# Editing a nanobody against a RelE/ParE family toxin

The starting design is a 124-residue nanobody that sets all three CDR loops against a mostly helical face of its target, a type II toxin-antitoxin system RelE/ParE family toxin from Gammaproteobacteria.

Target: MSLKWTRKAAADLDAIYDHYVVLIGPEKALKAVQDIVEQVKPLQQVANQGAGRPSEVPGVRTLTLERWPFSAPFRVKGKEIQILRIDRVEITP

Starting design: QVQLQESGGGLVQAGGSLRLSCTVSGRLPPRATIGWFRQAAGKGREFVAAMSWDLGLTYHTDSVKGRFTISKDSAKNTMYLQMNSLKPEDTAVYYCAHNPLLGGYDTESLYTNWGQGTQVTVSS

Folding the sequences together gives this model.
Amino acid sequence: MSLKWTRKAAADLDAIYDHYVVLIGPEKALKAVQDIVEQVKPLQQVANQGAGRPSEVPGVRTLTLERWPFSAPFRVKGKEIQILRIDRVEITP
Amino acid sequence: QVQLQESGGGLVQAGGSLRLSCTVSGRLPPRATIGWFRQAAGKGREFVAAMSWDLGLTYHTDSVKGRFTISKDSAKNTMYLQMNSLKPEDTAVYYCAHNPLLGGYDTESLYTNWGQGTQVTVSS
């Protein structure tokens, strides 16, 4: 299976970098984006595509990411796993 | 200060394969995307494929999906476009280019540095 980042999901990663570069500097901001990408990569494996929770949109599941306040809605379409967005969420204790 | 140079173009029969190379010199910004565009004679430049340099994200236009594969060799600072099952409509000058962002990976105007191009000709 291939992993595809949609145009919107790629733009979301840029916005996340821009947000963190101001707060924690360019090195740590890049590491945050790298960590997000690495947490999403396992979805390429068929065994992992049941990860996350079903969403309100049929066929779309949402993976909640660790360490950073984001979630990743994704879907399987043909031989692709499509990462639709990287959405900011508020983390509550 | 990023410079790009393509190589590997040539003449090939339909159904054949070529591998294009894009050698990058200079320092890439953290989110750099390197992309391939092509321009057939008398037409505009169109997006083919792209890869984020440090994040491993890859993209392909629909007409080349499954036929072209993008990869890199970090030790050689070189990105590759493996082109299989070539068709006469793939005939074009192929350019590699640099975009400092992840978004807009298929948007020509966001690419700030361009190579000189390499000709690919696919005979029928």

Numbering is sequential along each chain, not by an antibody scheme. All structures, and every verdict on whether binding rises, falls or holds, are computed rather than measured.

In CDR1, P30 rests on target L30, while R31 lies against target Y17 and forms salt bridges with D14 and D18. In CDR2, L55 covers target V33 and Q34, and L57 covers target W5 and V37. CDR3 gathers L101, L102 and G103 around target D14, with Y105 and D106 at target R7. Framework K65 pairs with target E80.

## P30L, L55A and D106V

Given P30L, L55A and D106V, the model expects binding that is greatly diminished. The edits replace the proline on target L30, shorten the leucine on target V33 and Q34, and remove the charge paired with target R7. The variant cannot be placed reliably, and the blame cannot be divided among the edits.

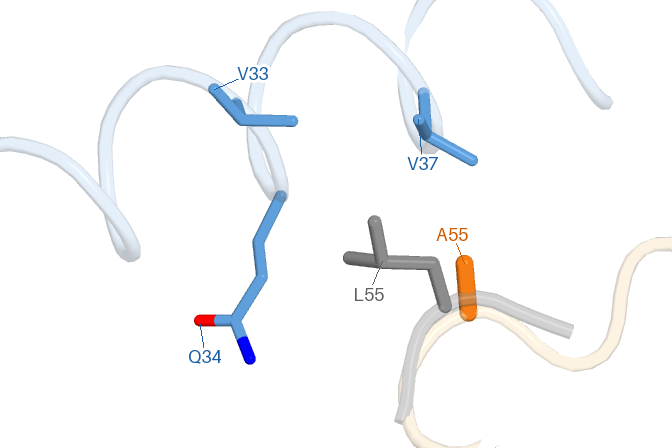
L55A, overlaid on the earlier pose near target V33, Q34 and V37, with the old side chain gray, the new one orange and target residues blue. These views use one predicted model apiece and draw its polar contacts as dashes; a bond that most other predictions lack is treated as absent in the text.

## L55F, G103A and D106H

The L55F, G103A and D106H variant looks, in the model, like a far worse binder than the starting design. A ring replaces the leucine on target V33 and Q34, a methyl appears where the binder's backbone bonds to target D14, and the acid facing target R7 is gone. With no dependable pose, the cause stays open.

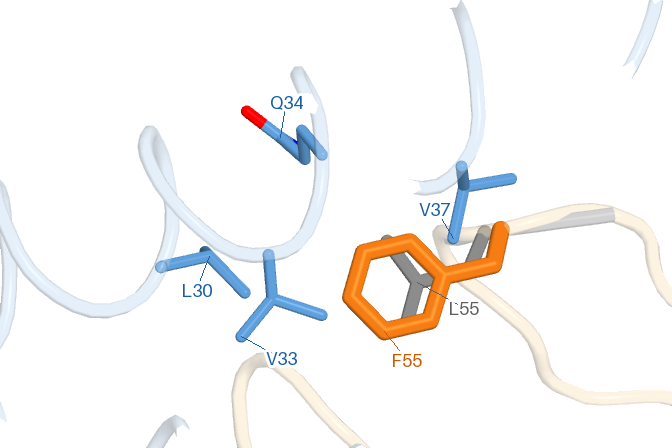
L55F, overlaid on the earlier pose near target L30, V33, Q34 and V37.

## L101G

According to the prediction, the L101G variant binds worse than the starting design. The leucine packs against target D14, which glycine only grazes. Binder D54 gains a contact with target L30, apparently too little to compensate.

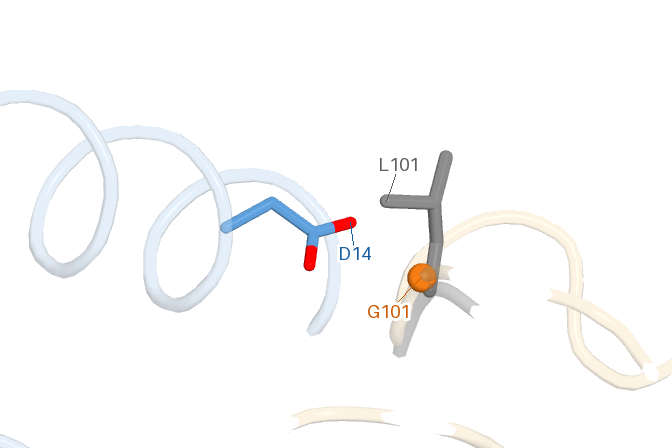
L101G beside target D14.

## G103Y

With G103Y, the binder is expected to bind much less strongly. The backbone hydrogen bond to target D14 survives and the tyrosine reaches target A11, but binder Y105 loses its packing on target A10. A bulky, rigid ring may sit awkwardly against this helix, though the contacts hardly explain so large a drop.

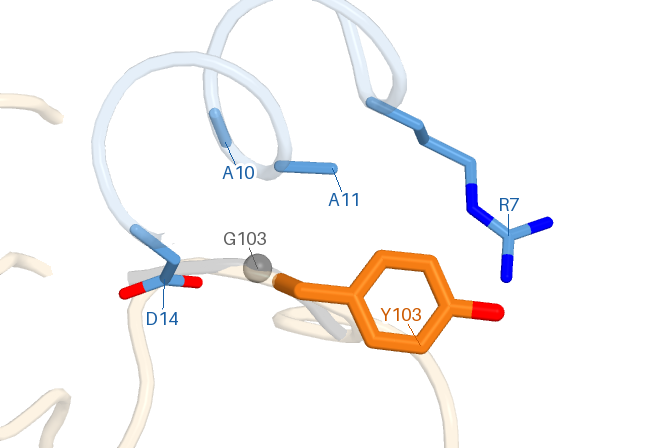
G103Y among target R7, A10, A11 and D14.

## L101A

L101A is predicted to render the binder far less potent at binding. It again removes the leucine lying on target D14, and this time no trustworthy pose emerges. Both truncations suggest that the leucine's bulk is useful, but the contacts do not show why alanine fares worse than glycine.

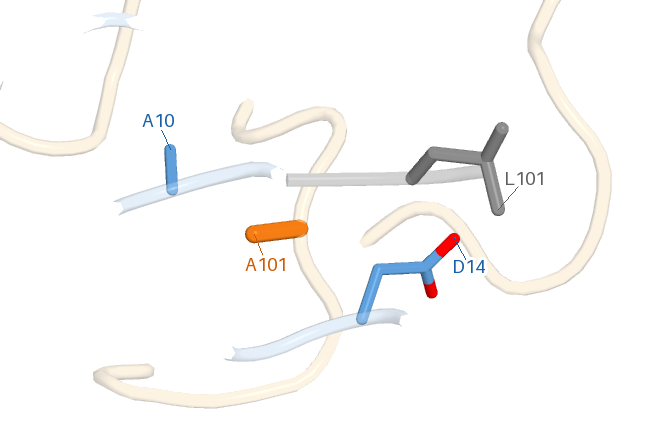
L101A near target A10 and D14.

## L57G, Y59H and D106K

The binder with L57G, Y59H and D106K falls far short of the starting design in computed binding. Glycine removes the side chain on target W5 and V37, histidine replaces a tyrosine that only skims target W5 and A10, and lysine puts a positive charge where an acid meets target R7. Lost packing and repulsion are both plausible, but the variant's placement is uncertain.

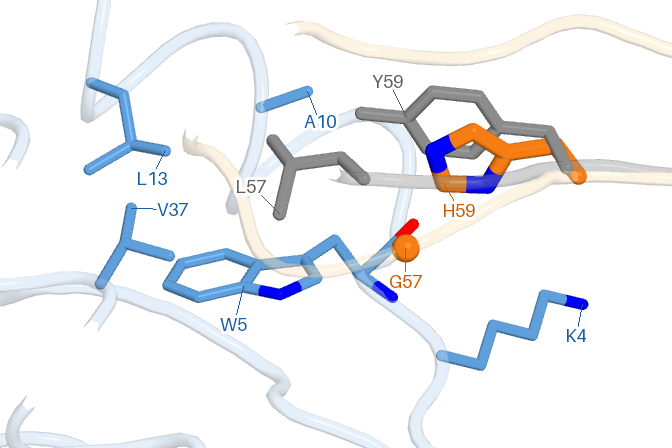
L57G and Y59H, overlaid on the earlier pose near target W5, A10, L13 and V37.

## L55E

Given L55E, the model expects sharply diminished binding. Leucine offers a nonpolar surface to target V33 and Q34, whereas glutamate would probably have to shed water there without an opposite charge to meet. This remains an inference, since the variant has no reliable pose.

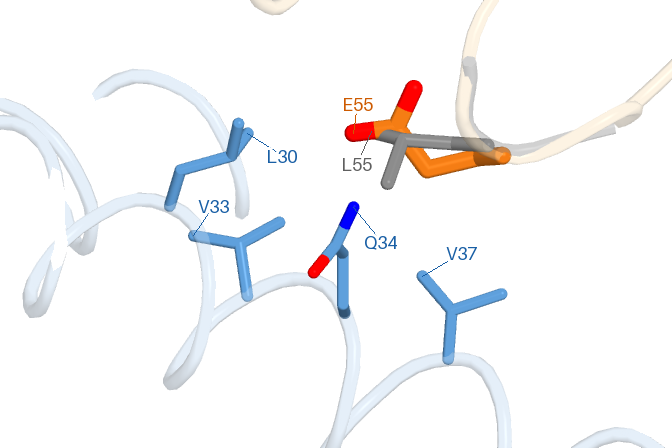
L55E, overlaid on the earlier pose near target L30, V33, Q34 and V37.

## L102K

The L102K variant looks computationally like a much worse binder than the starting design. L102 nestles against target A10, L13 and D14 while its backbone bonds to D14. The lysine variant cannot be positioned with confidence, perhaps because its charge suits the nonpolar patch around target L13 poorly.

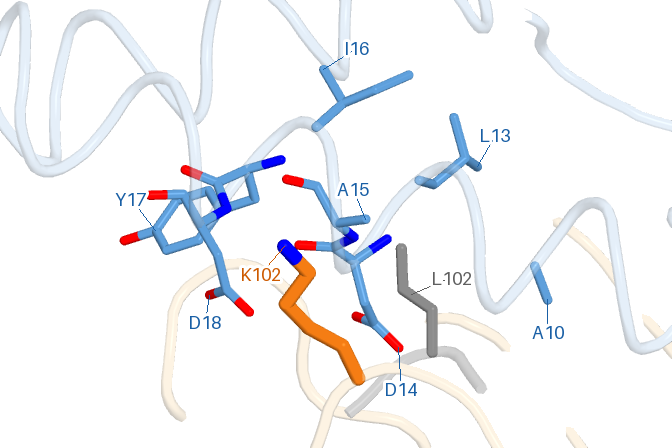
L102K, overlaid on the earlier pose near target A10, L13, D14 and Y17.

## D54A

According to the prediction, the D54A variant binds better than the starting design. The aspartate only brushes target Q34, while alanine settles against target L30. Removing an unpaired charge beside a hydrophobic surface is a likely reason. D54A is carried forward, and this variant is the best design so far.

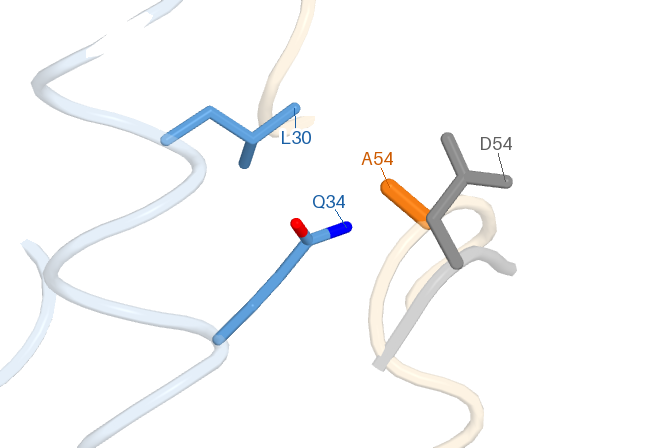
D54A beside target L30 and Q34.

## L57D

With L57D added, the binder is expected to bind far less strongly than the best design so far. Leucine fits the nonpolar surface of target W5 and V37, which a short, charged aspartate is unlikely to cover well. The model finds no convincing arrangement for the complex.

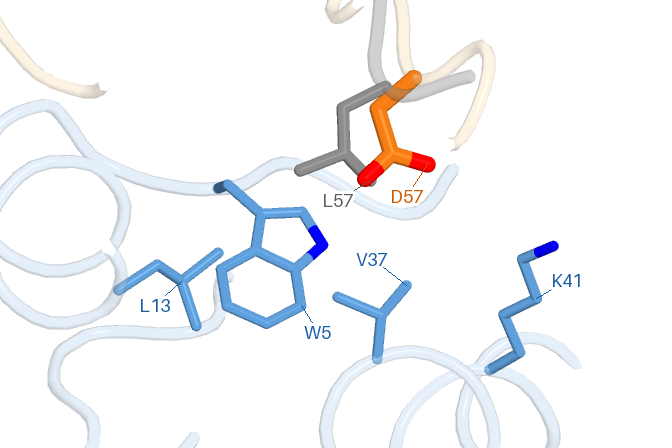
L57D, overlaid on the earlier pose near target W5, L13, V37 and K41.

## L55Y, L101K and L102R

Together, L55Y, L101K and L102R are predicted to render the binder less potent at binding. Y55 keeps target V33, leaves Q34, and reaches L13, L30 and D14, hydrogen-bonding to the last. R102 forms a salt bridge with target D14 but gives up the leucine's backbone bond to it and the packing on target L13. K101 leaves target D14 and finds no lasting partner.

Binder G103 also loses its bond to target D14, and CDR1 loses packing on target L30 and Y17. The new contacts, including a backbone bond from binder A54 to target Q34, apparently do not repay these losses.

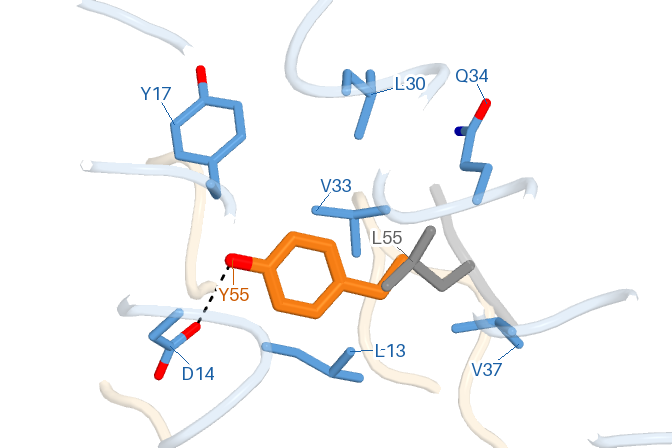
L55Y among target L13, D14, L30, V33 and Q34.

## A54N, L102F and G103T

The binder with A54N, L102F and G103T is predicted to outbind the best design so far. N54 stays on target L30 and adds a backbone hydrogen bond with Q34. F102 keeps the leucine's contacts with target L13 and D14 and extends to Y17 and V33. T103 retains the backbone bond to target D14, covers A10 and A11, and hydrogen-bonds to the backbone of R7.

Elsewhere, binder L55 reaches target V37 and binder R31 bonds to the backbone of target D14, while binder Y105 lifts off target R7 and A10. Fuller packing along the helices may explain the gain, though no edit can be credited alone. All three are carried forward.

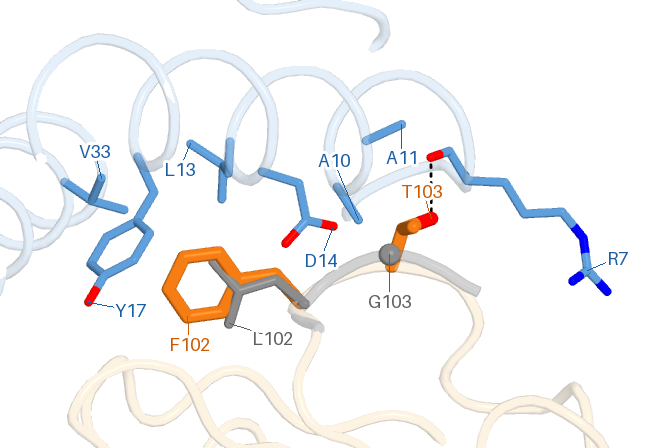
L102F and G103T among target R7, A10, A11, L13, D14, Y17 and V33.

## L101I, F102Y and T103F

Given L101I, F102Y and T103F, the model expects much weaker binding than for the best design so far. I101 scarcely reaches target D14, where leucine packs. Y102 gains target A10 but loses Y17. F103 lies on target R7 and A11 without threonine's hydrogen bond to the R7 backbone. The result echoes G103Y, although the ring at 103 is only one suspect.

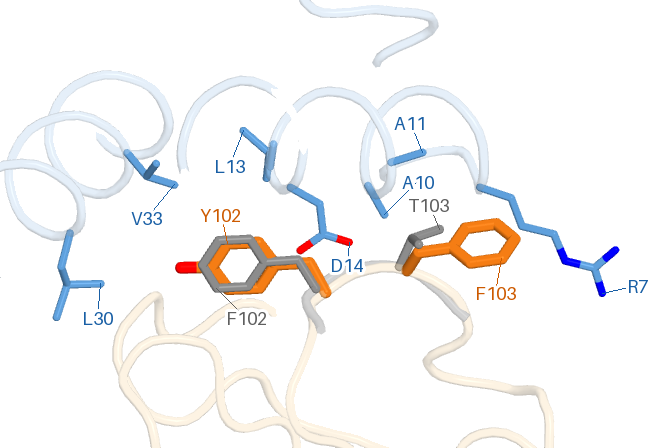
F102Y and T103F among target R7, A10, A11, L13, D14 and V33.

## P30V, R31Y and T103Y

The P30V, R31Y and T103Y variant looks, by prediction, like a far worse binder than the best design so far. Tyrosine cannot reproduce the salt bridges from R31 to target D14 and D18. Valine replaces the proline on target L30, and binder position 103 again carries a ring. The pose is too uncertain to show which change matters.

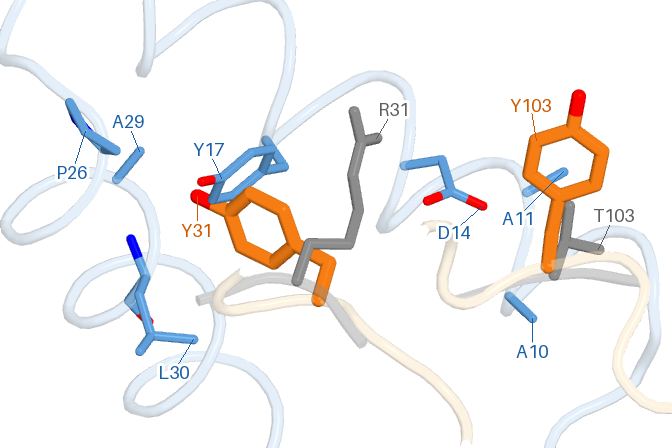
T103Y and R31Y, overlaid on the earlier pose near target A10, A11, D14 and Y17.

## N54K, L101I and T107R

According to the prediction, the N54K, L101I and T107R variant binds worse than the best design so far. K54 preserves the asparagine's contacts with target L30 and Q34, but I101 draws back from target D14, and R107 loses the threonine's faint touch on target R7. Binder F102 comes off target Y17, and binder P30 shifts from target L30 to Y17. Looser central packing may be the cost, but it cannot be assigned to one edit.

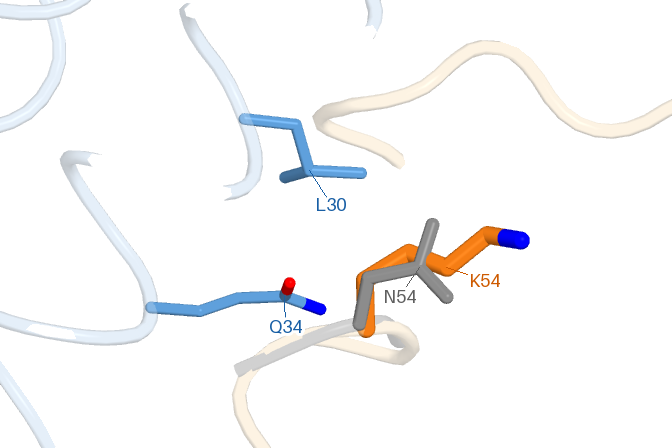
N54K beside target L30 and Q34.

## T103Q

With T103Q, the binder is expected to bind more strongly than the best design so far. Glutamine gives up the bond to the backbone of target R7, but keeps the packing on A10 and A11 and the backbone bond to D14. It also packs against target D14 and hydrogen-bonds to it through the side chain. A flexible, polar arm seems to suit this spot better than a ring does, and the edit is kept.

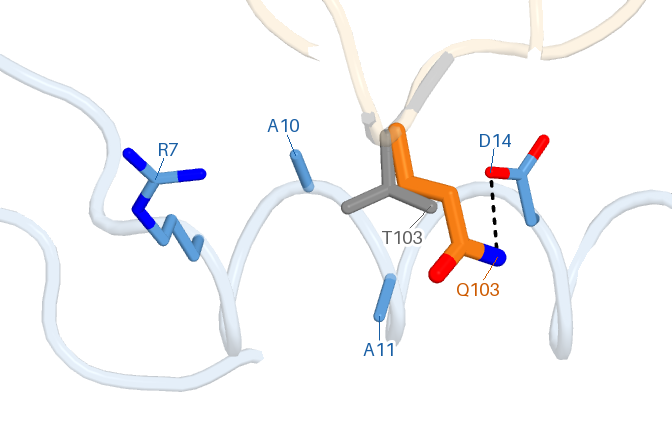
T103Q among target R7, A10, A11 and D14.

## The resulting design: D54N, L102F and G103Q

The best design overall carries D54N, L102F and G103Q, and its predicted binding is far better than that of the starting design. Its interface is modelled with confidence.

Final design: QVQLQESGGGLVQAGGSLRLSCTVSGRLPPRATIGWFRQAAGKGREFVAAMSWNLGLTYHTDSVKGRFTISKDSAKNTMYLQMNSLKPEDTAVYYCAHNPLFQGYDTESLYTNWGQGTQVTVSS

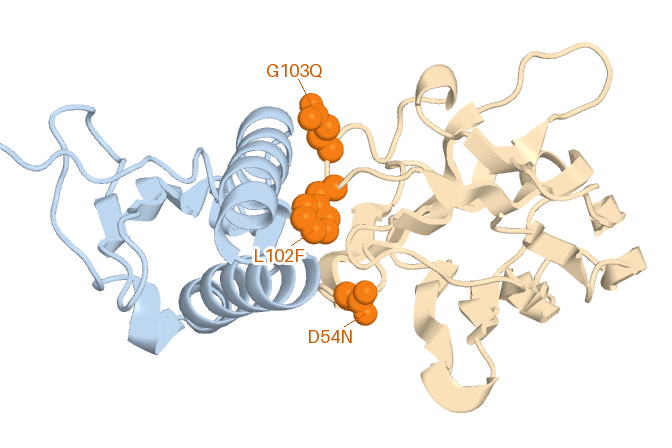
The whole final complex, with the target pale blue, the binder pale orange and the side chains that differ from the start as orange spheres.

## What this target wants

The predictions favor a binder that surrounds target D14 and covers the nonpolar surface beside it. In CDR3, that means leucine at 101, a large hydrophobe such as phenylalanine at 102 to span target L13, Y17 and V33, and glutamine at 103, with the backbone bonds from 102 and 103 to target D14 intact. In CDR2, they favor leucines at 55 and 57 over target V33, V37 and W5, and a neutral alanine or asparagine at 54 beside target L30.

Salt bridges complete the modelled interface: binder R31 with target D14 and D18, binder D106 with target R7, and binder K65 with target E80. These seem worth keeping, although no variant tests any of them alone.

The predictions disfavor acids at binder positions 54, 55 and 57, lysine at 102, a trimmed side chain at 101, and tyrosine, or probably any aromatic ring, at 103. They also suggest that a new salt bridge is a poor bargain when it comes with lost packing and backbone hydrogen bonds.